User: The target is an RNA-binding protein from Bacteroidota, possibly a single domain of it, and the binder is a nanobody.

Target sequence: MRRNETRPIGEVIKECLDELNLSKTLKEKGLVSRWGEVLGKAVAVRTKQVYIKDRTLFVHMTSSVARNELLMMRQAILDKMNEIAGEKLIDSVVIR

Starting nanobody: QVQLVESGGGLVQPGGSLRLSCAASGFTFLTYVLGWFRQDPGKEREFVAALNWDDGSTAYADSVKGRFTISRDNAKNTLYLQMNNPKPEDTAVYYCARVKYNELRPRESDVAYWGQGTQVTVSS

Where do they meet?

Advisor: At a largely helical site, where hydrophobic target residues such as Val38, Leu39 and Met73 lie among charged ones such as Arg46, Glu69 and Lys80. The nanobody reaches it with its CDR1 and CDR3 loops. Numbering is sequential along each chain rather than by an antibody scheme. All structures and outcomes here are computed, not measured.

User: Taking the start as the running best, what about a mutant nanobody with leucine in place of Tyr32 and glutamate in place of Tyr101?

Advisor: Tyr32, in CDR1, has no steady target contact. Tyr101, in CDR3, rests against the target's Ala76 and Lys80 and hydrogen-bonds to the Ala76 backbone. Predicted binding is reduced, and no reliable pose emerges. Trading a contacting ring for a charge may be costly, but the substitutions cannot be separated.

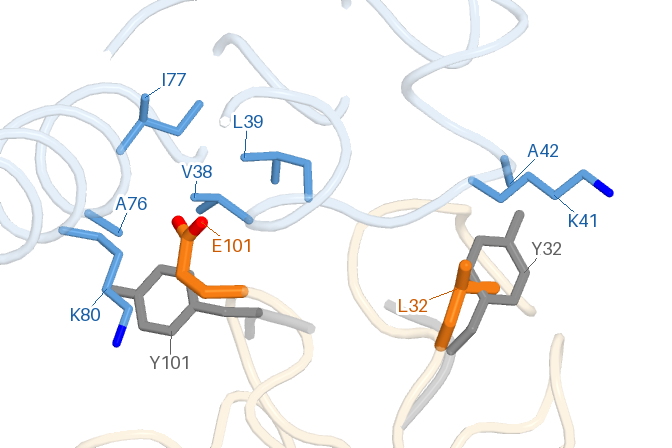
Glu101 and Leu32 laid onto the earlier pose near target Leu39, Ala76 and Lys80, with old side chains gray, new ones orange and target residues blue. In every panel, a dashed line is a polar contact in that particular model; the discussion ignores those that don't recur across predictions.

User: And aspartate in place of Phe29, with phenylalanine in place of Tyr32?

Advisor: Phe29, in CDR1, lies against the target's Arg46, Val65 and Ala66, and its backbone hydrogen-bonds to Glu69. Tyr32 has no regular partner. This mutant is predicted to bind more weakly, and its placement is uncertain. An acid near Glu69 could be repelled, though either change may contribute.

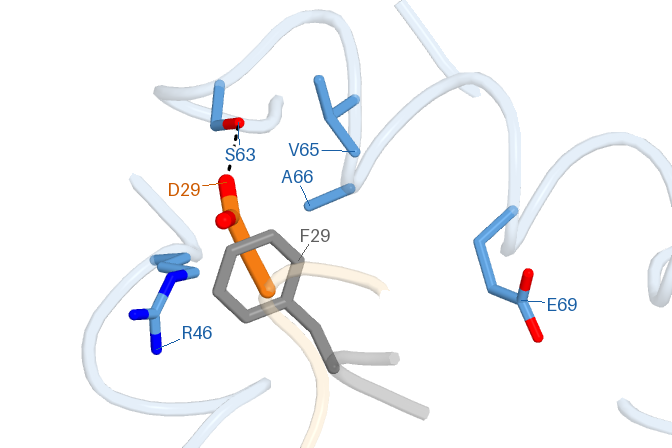
Aspartate in place of Phe29, with target Arg46, Val65 and Glu69.

User: What about phenylalanine in place of Leu30 and glycine in place of Asn102?

Advisor: Leu30, in CDR1, touches the target's Glu69 and Leu70. Asn102, in CDR3, hydrogen-bonds to the Glu37 backbone, pairs backbone to backbone with Val38, and touches Leu39 and Gly40. The calculation disfavors the pair and finds no convincing pose. Glycine removes the hydrogen-bonding amide, but the added bulk at 30 could also matter.

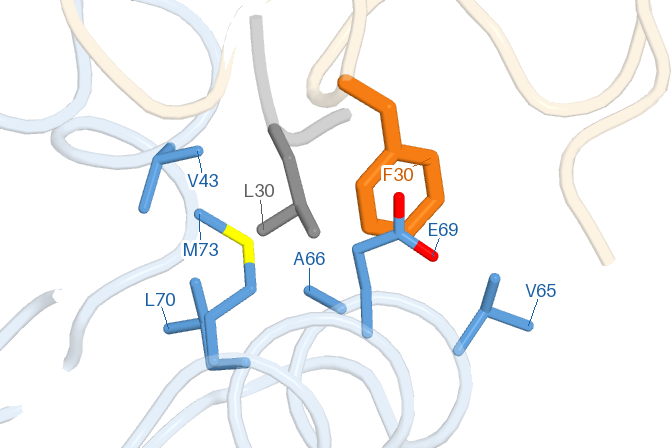
Phenylalanine in place of Leu30, with target Glu69, Leu70 and Met73.

User: And tyrosine in place of Asn102?

Advisor: This replaces the small amide bonded to the target's Glu37 backbone. Predicted affinity is lower, with no dependable pose. A large ring probably fits poorly so close to the target's main chain.

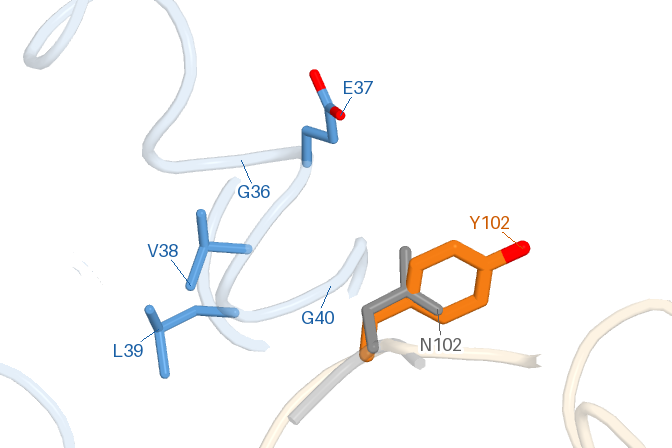
Tyrosine in place of Asn102, with target Glu37, Val38 and Gly40.

User: How about asparagine in place of Phe29 and glutamine in place of Tyr101?

Advisor: The old rings cover the target's Arg46, Val65 and Ala66, and its Ala76 and Lys80, respectively. Predicted binding is weaker, and the pose is unresolved. Lost packing is a plausible cause, at either position or both.

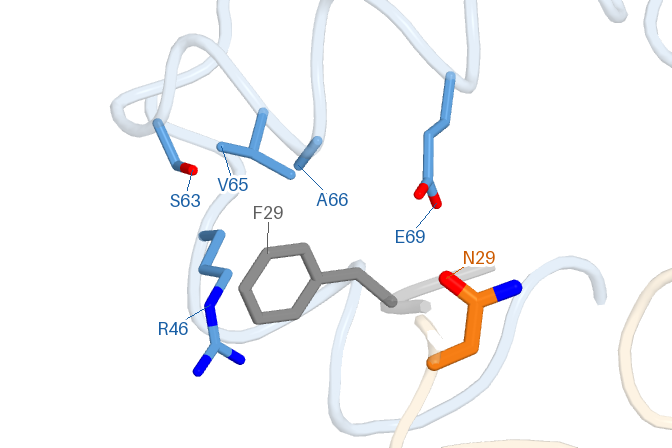
Asparagine in place of Phe29, laid onto the earlier pose near target Arg46, Val65 and Ala66.

User: What does phenylalanine in place of Tyr101 do?

Advisor: Tyr101 touches the target's Ala76 and Lys80 and bonds to the Ala76 backbone. Predicted binding is improved, making this the running best. The hydrogen bond goes, but the ring now also reaches Val38, Leu39, Met73 and Ile77, while the nanobody's Leu30 gains a backbone bond to Glu69. Without its hydroxyl, the ring apparently settles further into a hydrophobic pocket.

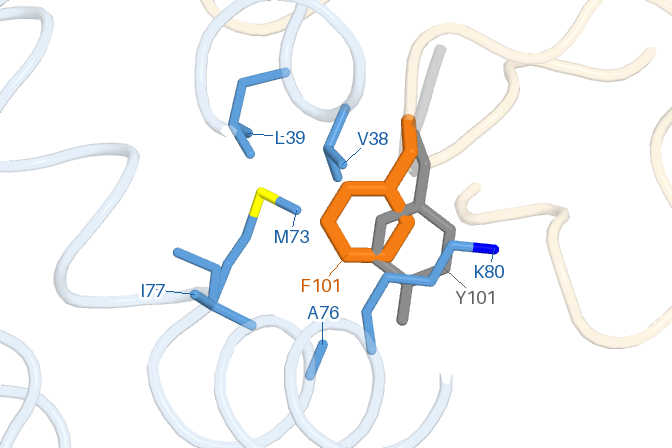
Phenylalanine in place of Tyr101, with target Val38, Leu39, Met73 and Ile77.

User: And aspartate in place of Phe101?

Advisor: Phe101 occupies that target pocket. Predicted affinity is far lower, and no trustworthy pose is found. Aspartate would leave the pocket underfilled and put a charge among nonpolar side chains, where giving up water is costly.

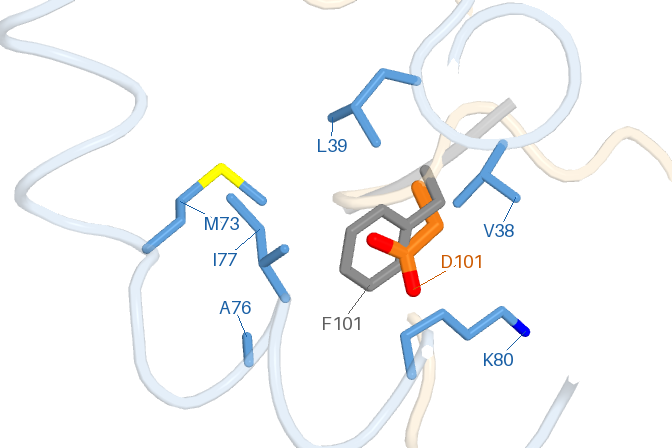
Aspartate in place of Phe101, laid onto the earlier pose near target Leu39, Met73 and Ile77.

User: What about threonine in place of Phe29 and tyrosine in place of Asp110?

Advisor: In the running best, Phe29 touches the target's Arg46 and Val65, while Asp110, in CDR3, has no lasting contact. The mutant is predicted to bind much more tightly and becomes the running best. Thr29 contacts Arg46 and Ala66 and hydrogen-bonds to Glu69 through both side chain and backbone. Tyr110 lies against Ala76 and Lys80. The nanobody's Lys100 now touches Met73 and its Glu103 forms a salt bridge with Lys80, although Leu30 lets go of Glu69. Both the new hydroxyl at 29 and the new ring may help, so neither gets sole credit.

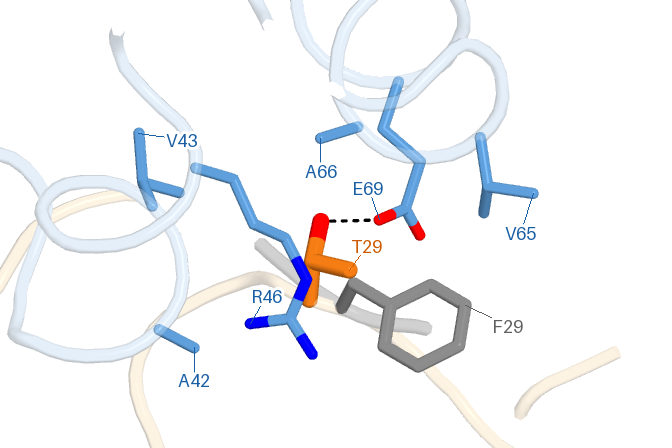
Threonine in place of Phe29, with target Arg46, Ala66 and Glu69.

User: And tyrosine in place of Glu103?

Advisor: Glu103, in CDR3, makes that salt bridge with the target's Lys80. Predicted binding is sharply reduced, with no credible pose. A neutral ring cannot replace the charge pairing, which probably explains some of the loss.

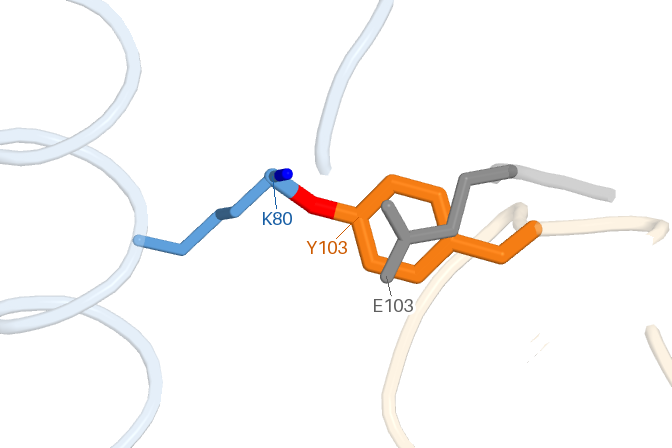
Tyrosine in place of Glu103, with target Lys80.

User: How about glutamine in place of Thr28?

Advisor: Thr28, in CDR1, hydrogen-bonds to the target's Glu69. The substitution is disfavored by the calculation. Gln28 merely touches Glu69, and neighboring Thr29 loses its bonds to Glu69 and its contact with Ala66. The nanobody's Leu30 picks up Val43, Ala66 and Glu69, suggesting a loop shift whose new packing does not repay the lost bonds.

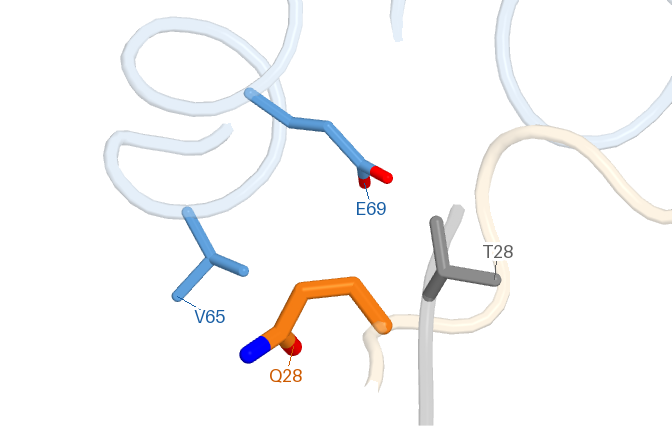
Glutamine in place of Thr28, with target Val65 and Glu69.

User: What about arginine in place of Tyr32?

Advisor: Tyr32 still has no steady partner on the target. Predicted binding is stronger, so Arg32 joins the running best. It makes no steady contact either, but the nanobody's Tyr110 now touches and hydrogen-bonds to the target's Glu83. The effect may be indirect, and the contacts do not show how it arises.

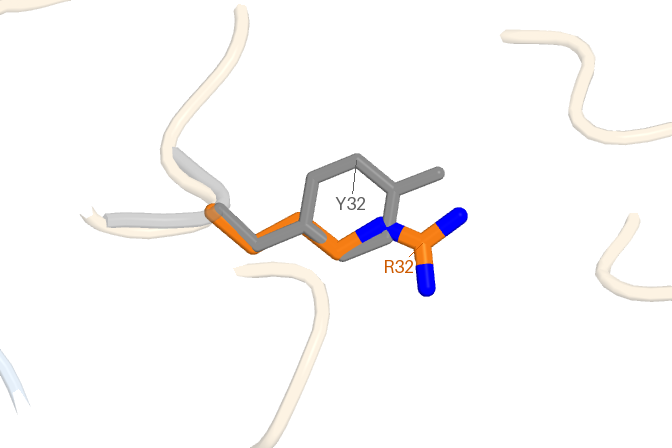
Arginine in place of Tyr32, with no target residue close enough to draw.

User: And lysine in place of Thr28, with leucine in place of Phe101?

Advisor: Thr28 bonds to the target's Glu69, and Phe101 fills the hydrophobic pocket. Predicted affinity is much lower, and the mutant cannot be placed reliably. Both loops may lose an anchor, though this pair alone cannot apportion the effect.

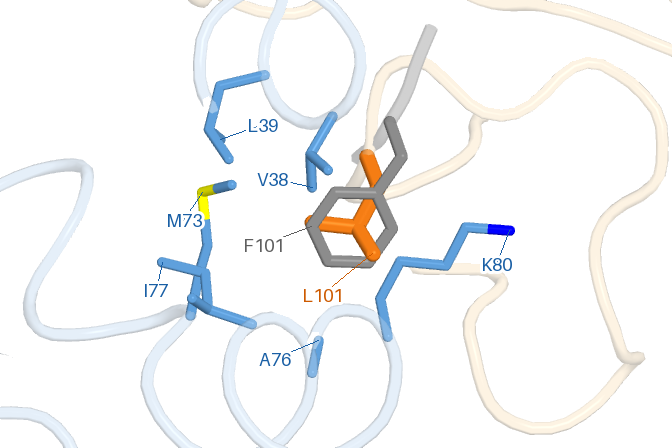
Leucine in place of Phe101, with target Val38, Met73 and Ile77.

User: What about alanine in place of Phe101?

Advisor: The ring touches the target's Val38, Leu39, Met73, Ala76, Ile77 and Lys80. The calculation strongly disfavors this mutant and settles on no clear pose. A methyl group presumably leaves most of the pocket empty.

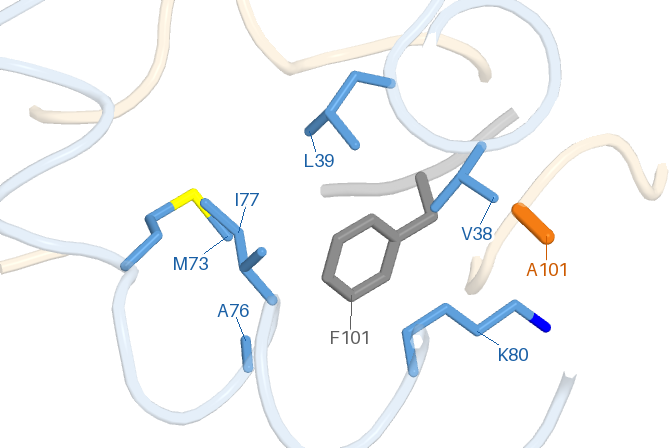
Alanine in place of Phe101, with target Leu39, Met73 and Ile77.

User: And leucine in place of Phe101 on its own?

Advisor: The same pocket-filling ring is replaced. The mutant is predicted to bind far more weakly. Leu101 keeps the target's Leu39, Ala76 and Lys80 but misses Val38, Met73 and Ile77. The nanobody's Asn102 loses its bond to Glu37 and Arg107 its salt bridge with Glu83, while Leu30 gains contacts with Val43 and Glu69. Hydrophobicity alone seems insufficient without the ring's size and flat shape.

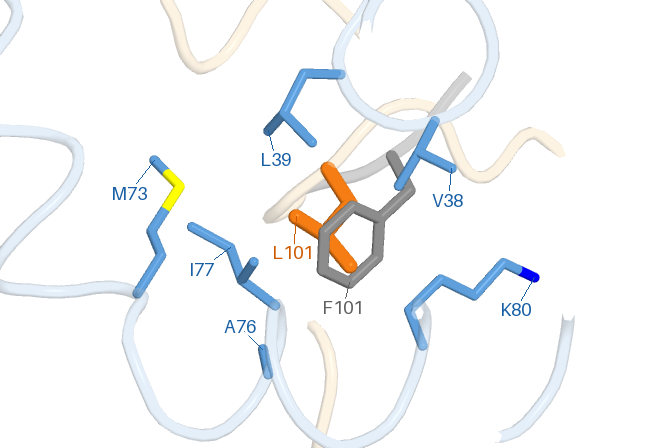
Leucine alone in place of Phe101, with target Leu39, Ala76 and Lys80.

User: How about aspartate in place of Asn102?

Advisor: Asn102 bonds to the target's backbone at Glu37 and Val38. Predicted binding is greatly reduced. Asp102 keeps the backbone pairing with Val38 and touches Gly40, but the Glu37 bond disappears, as does the packing of the nanobody's Tyr110 against Glu83. Aspartate is similar in size but lacks the amide's hydrogen donor, which a backbone carbonyl likely needs here.

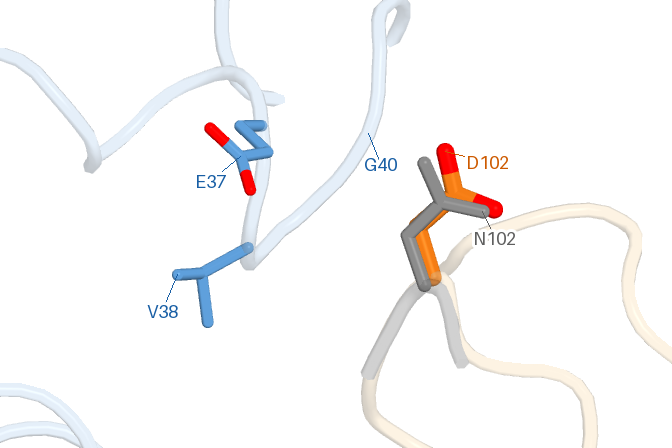
Aspartate in place of Asn102, with target Glu37, Val38 and Gly40.

User: And glutamate in place of Thr29?

Advisor: Thr29 touches the target's Arg46 and Ala66 and bonds to Glu69. Predicted binding is much weaker. Glu29 gains a salt bridge with Arg46, a hydrogen bond to Ser63 and contact with Val65, but loses Ala66 and keeps only the backbone bond to Glu69. The nanobody's Phe27 also leaves Val65, and Tyr110 stops packing against Glu83. The new salt bridge apparently cannot offset the disturbed fit.

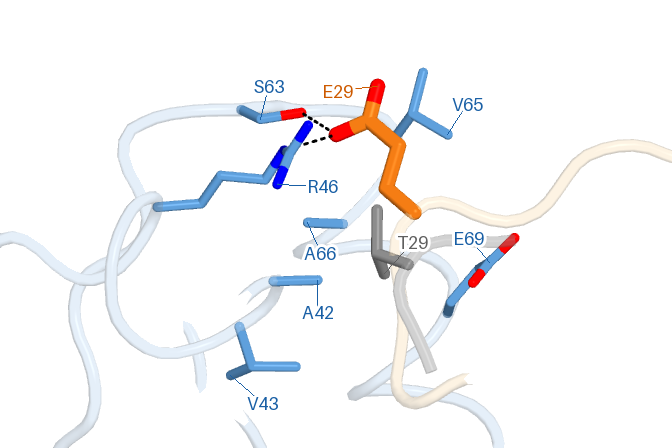
Glutamate in place of Thr29, with target Arg46, Ser63 and Glu69.

User: What about valine in place of Thr31?

Advisor: Thr31, in CDR1, only grazes the target's Leu39 and Gly40. This substitution is heavily disfavored by the calculation. Val31 rests against Leu39, and the nanobody's Leu30 gains Val43, Ala66 and Glu69, but Phe27 loses Val65 and Thr29 loses Ala66 and its backbone bond to Glu69. Since the side chains are alike in shape, the hydroxyl may help position the loop.

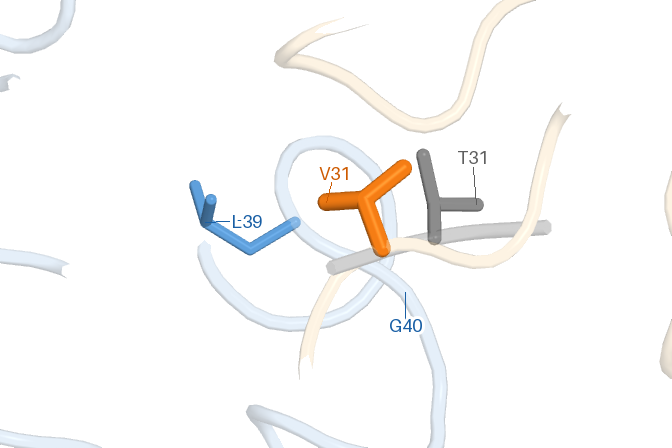
Valine in place of Thr31, with target Leu39 and Gly40.

User: And lysine in place of Thr28 on its own?

Advisor: Thr28 hydrogen-bonds to the target's Glu69. Predicted affinity is far lower. Despite its opposite charge, Lys28 hardly reaches Glu69. The nanobody's Thr29 loses Ala66 and its side-chain bond to Glu69, Phe27 loses Val65, and Leu30 again picks up Val43 and Ala66. As with glutamine, a long side chain seems a poor substitute for a short, well-placed hydroxyl.

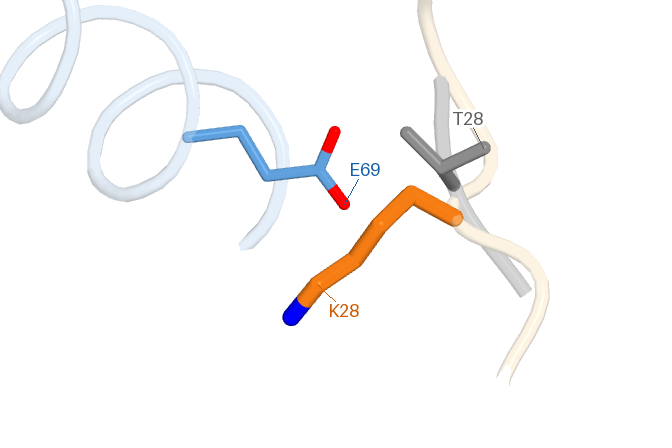
Lysine in place of Thr28, with target Glu69.

User: Which design is best overall?

Advisor: The one carrying Thr29, Arg32, Phe101 and Tyr110. It is predicted to bind far more tightly than the start, with a confidently modelled interface.

Its sequence: QVQLVESGGGLVQPGGSLRLSCAASGFTTLTRVLGWFRQDPGKEREFVAALNWDDGSTAYADSVKGRFTISRDNAKNTLYLQMNNPKPEDTAVYYCARVKFNELRPRESYVAYWGQGTQVTVSS

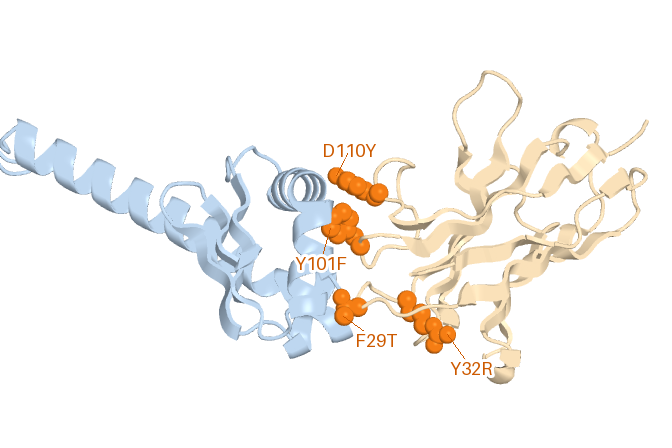
The whole final complex, with the target pale blue, the nanobody pale orange and side chains that differ from the start as orange spheres.

User: What does this target want from a binder?

Advisor: In CDR3, the predictions favor phenylalanine at 101, filling the target pocket around Val38, Leu39, Met73 and Ile77, and a small hydrogen-donating amide at 102 for the Glu37 backbone. They also favor an acid at 103 opposite Lys80. The nanobody's Arg107 and Tyr110 engage Glu83, though their separate contributions are untested.

In CDR1, they favor short hydroxyl side chains at 28 and 29 bonding to the target's Glu69, with Thr29 having arrived alongside Tyr110. Threonine at 31 and arginine at 32 are preferred too, perhaps indirectly.

They argue against smaller or charged residues at 101, an acid or bulky ring at 102, tyrosine at 103, long side chains at 28, glutamate at 29 and valine at 31. New contacts, even a salt bridge, tend to be disfavored when they come at the expense of the bonds to Glu69.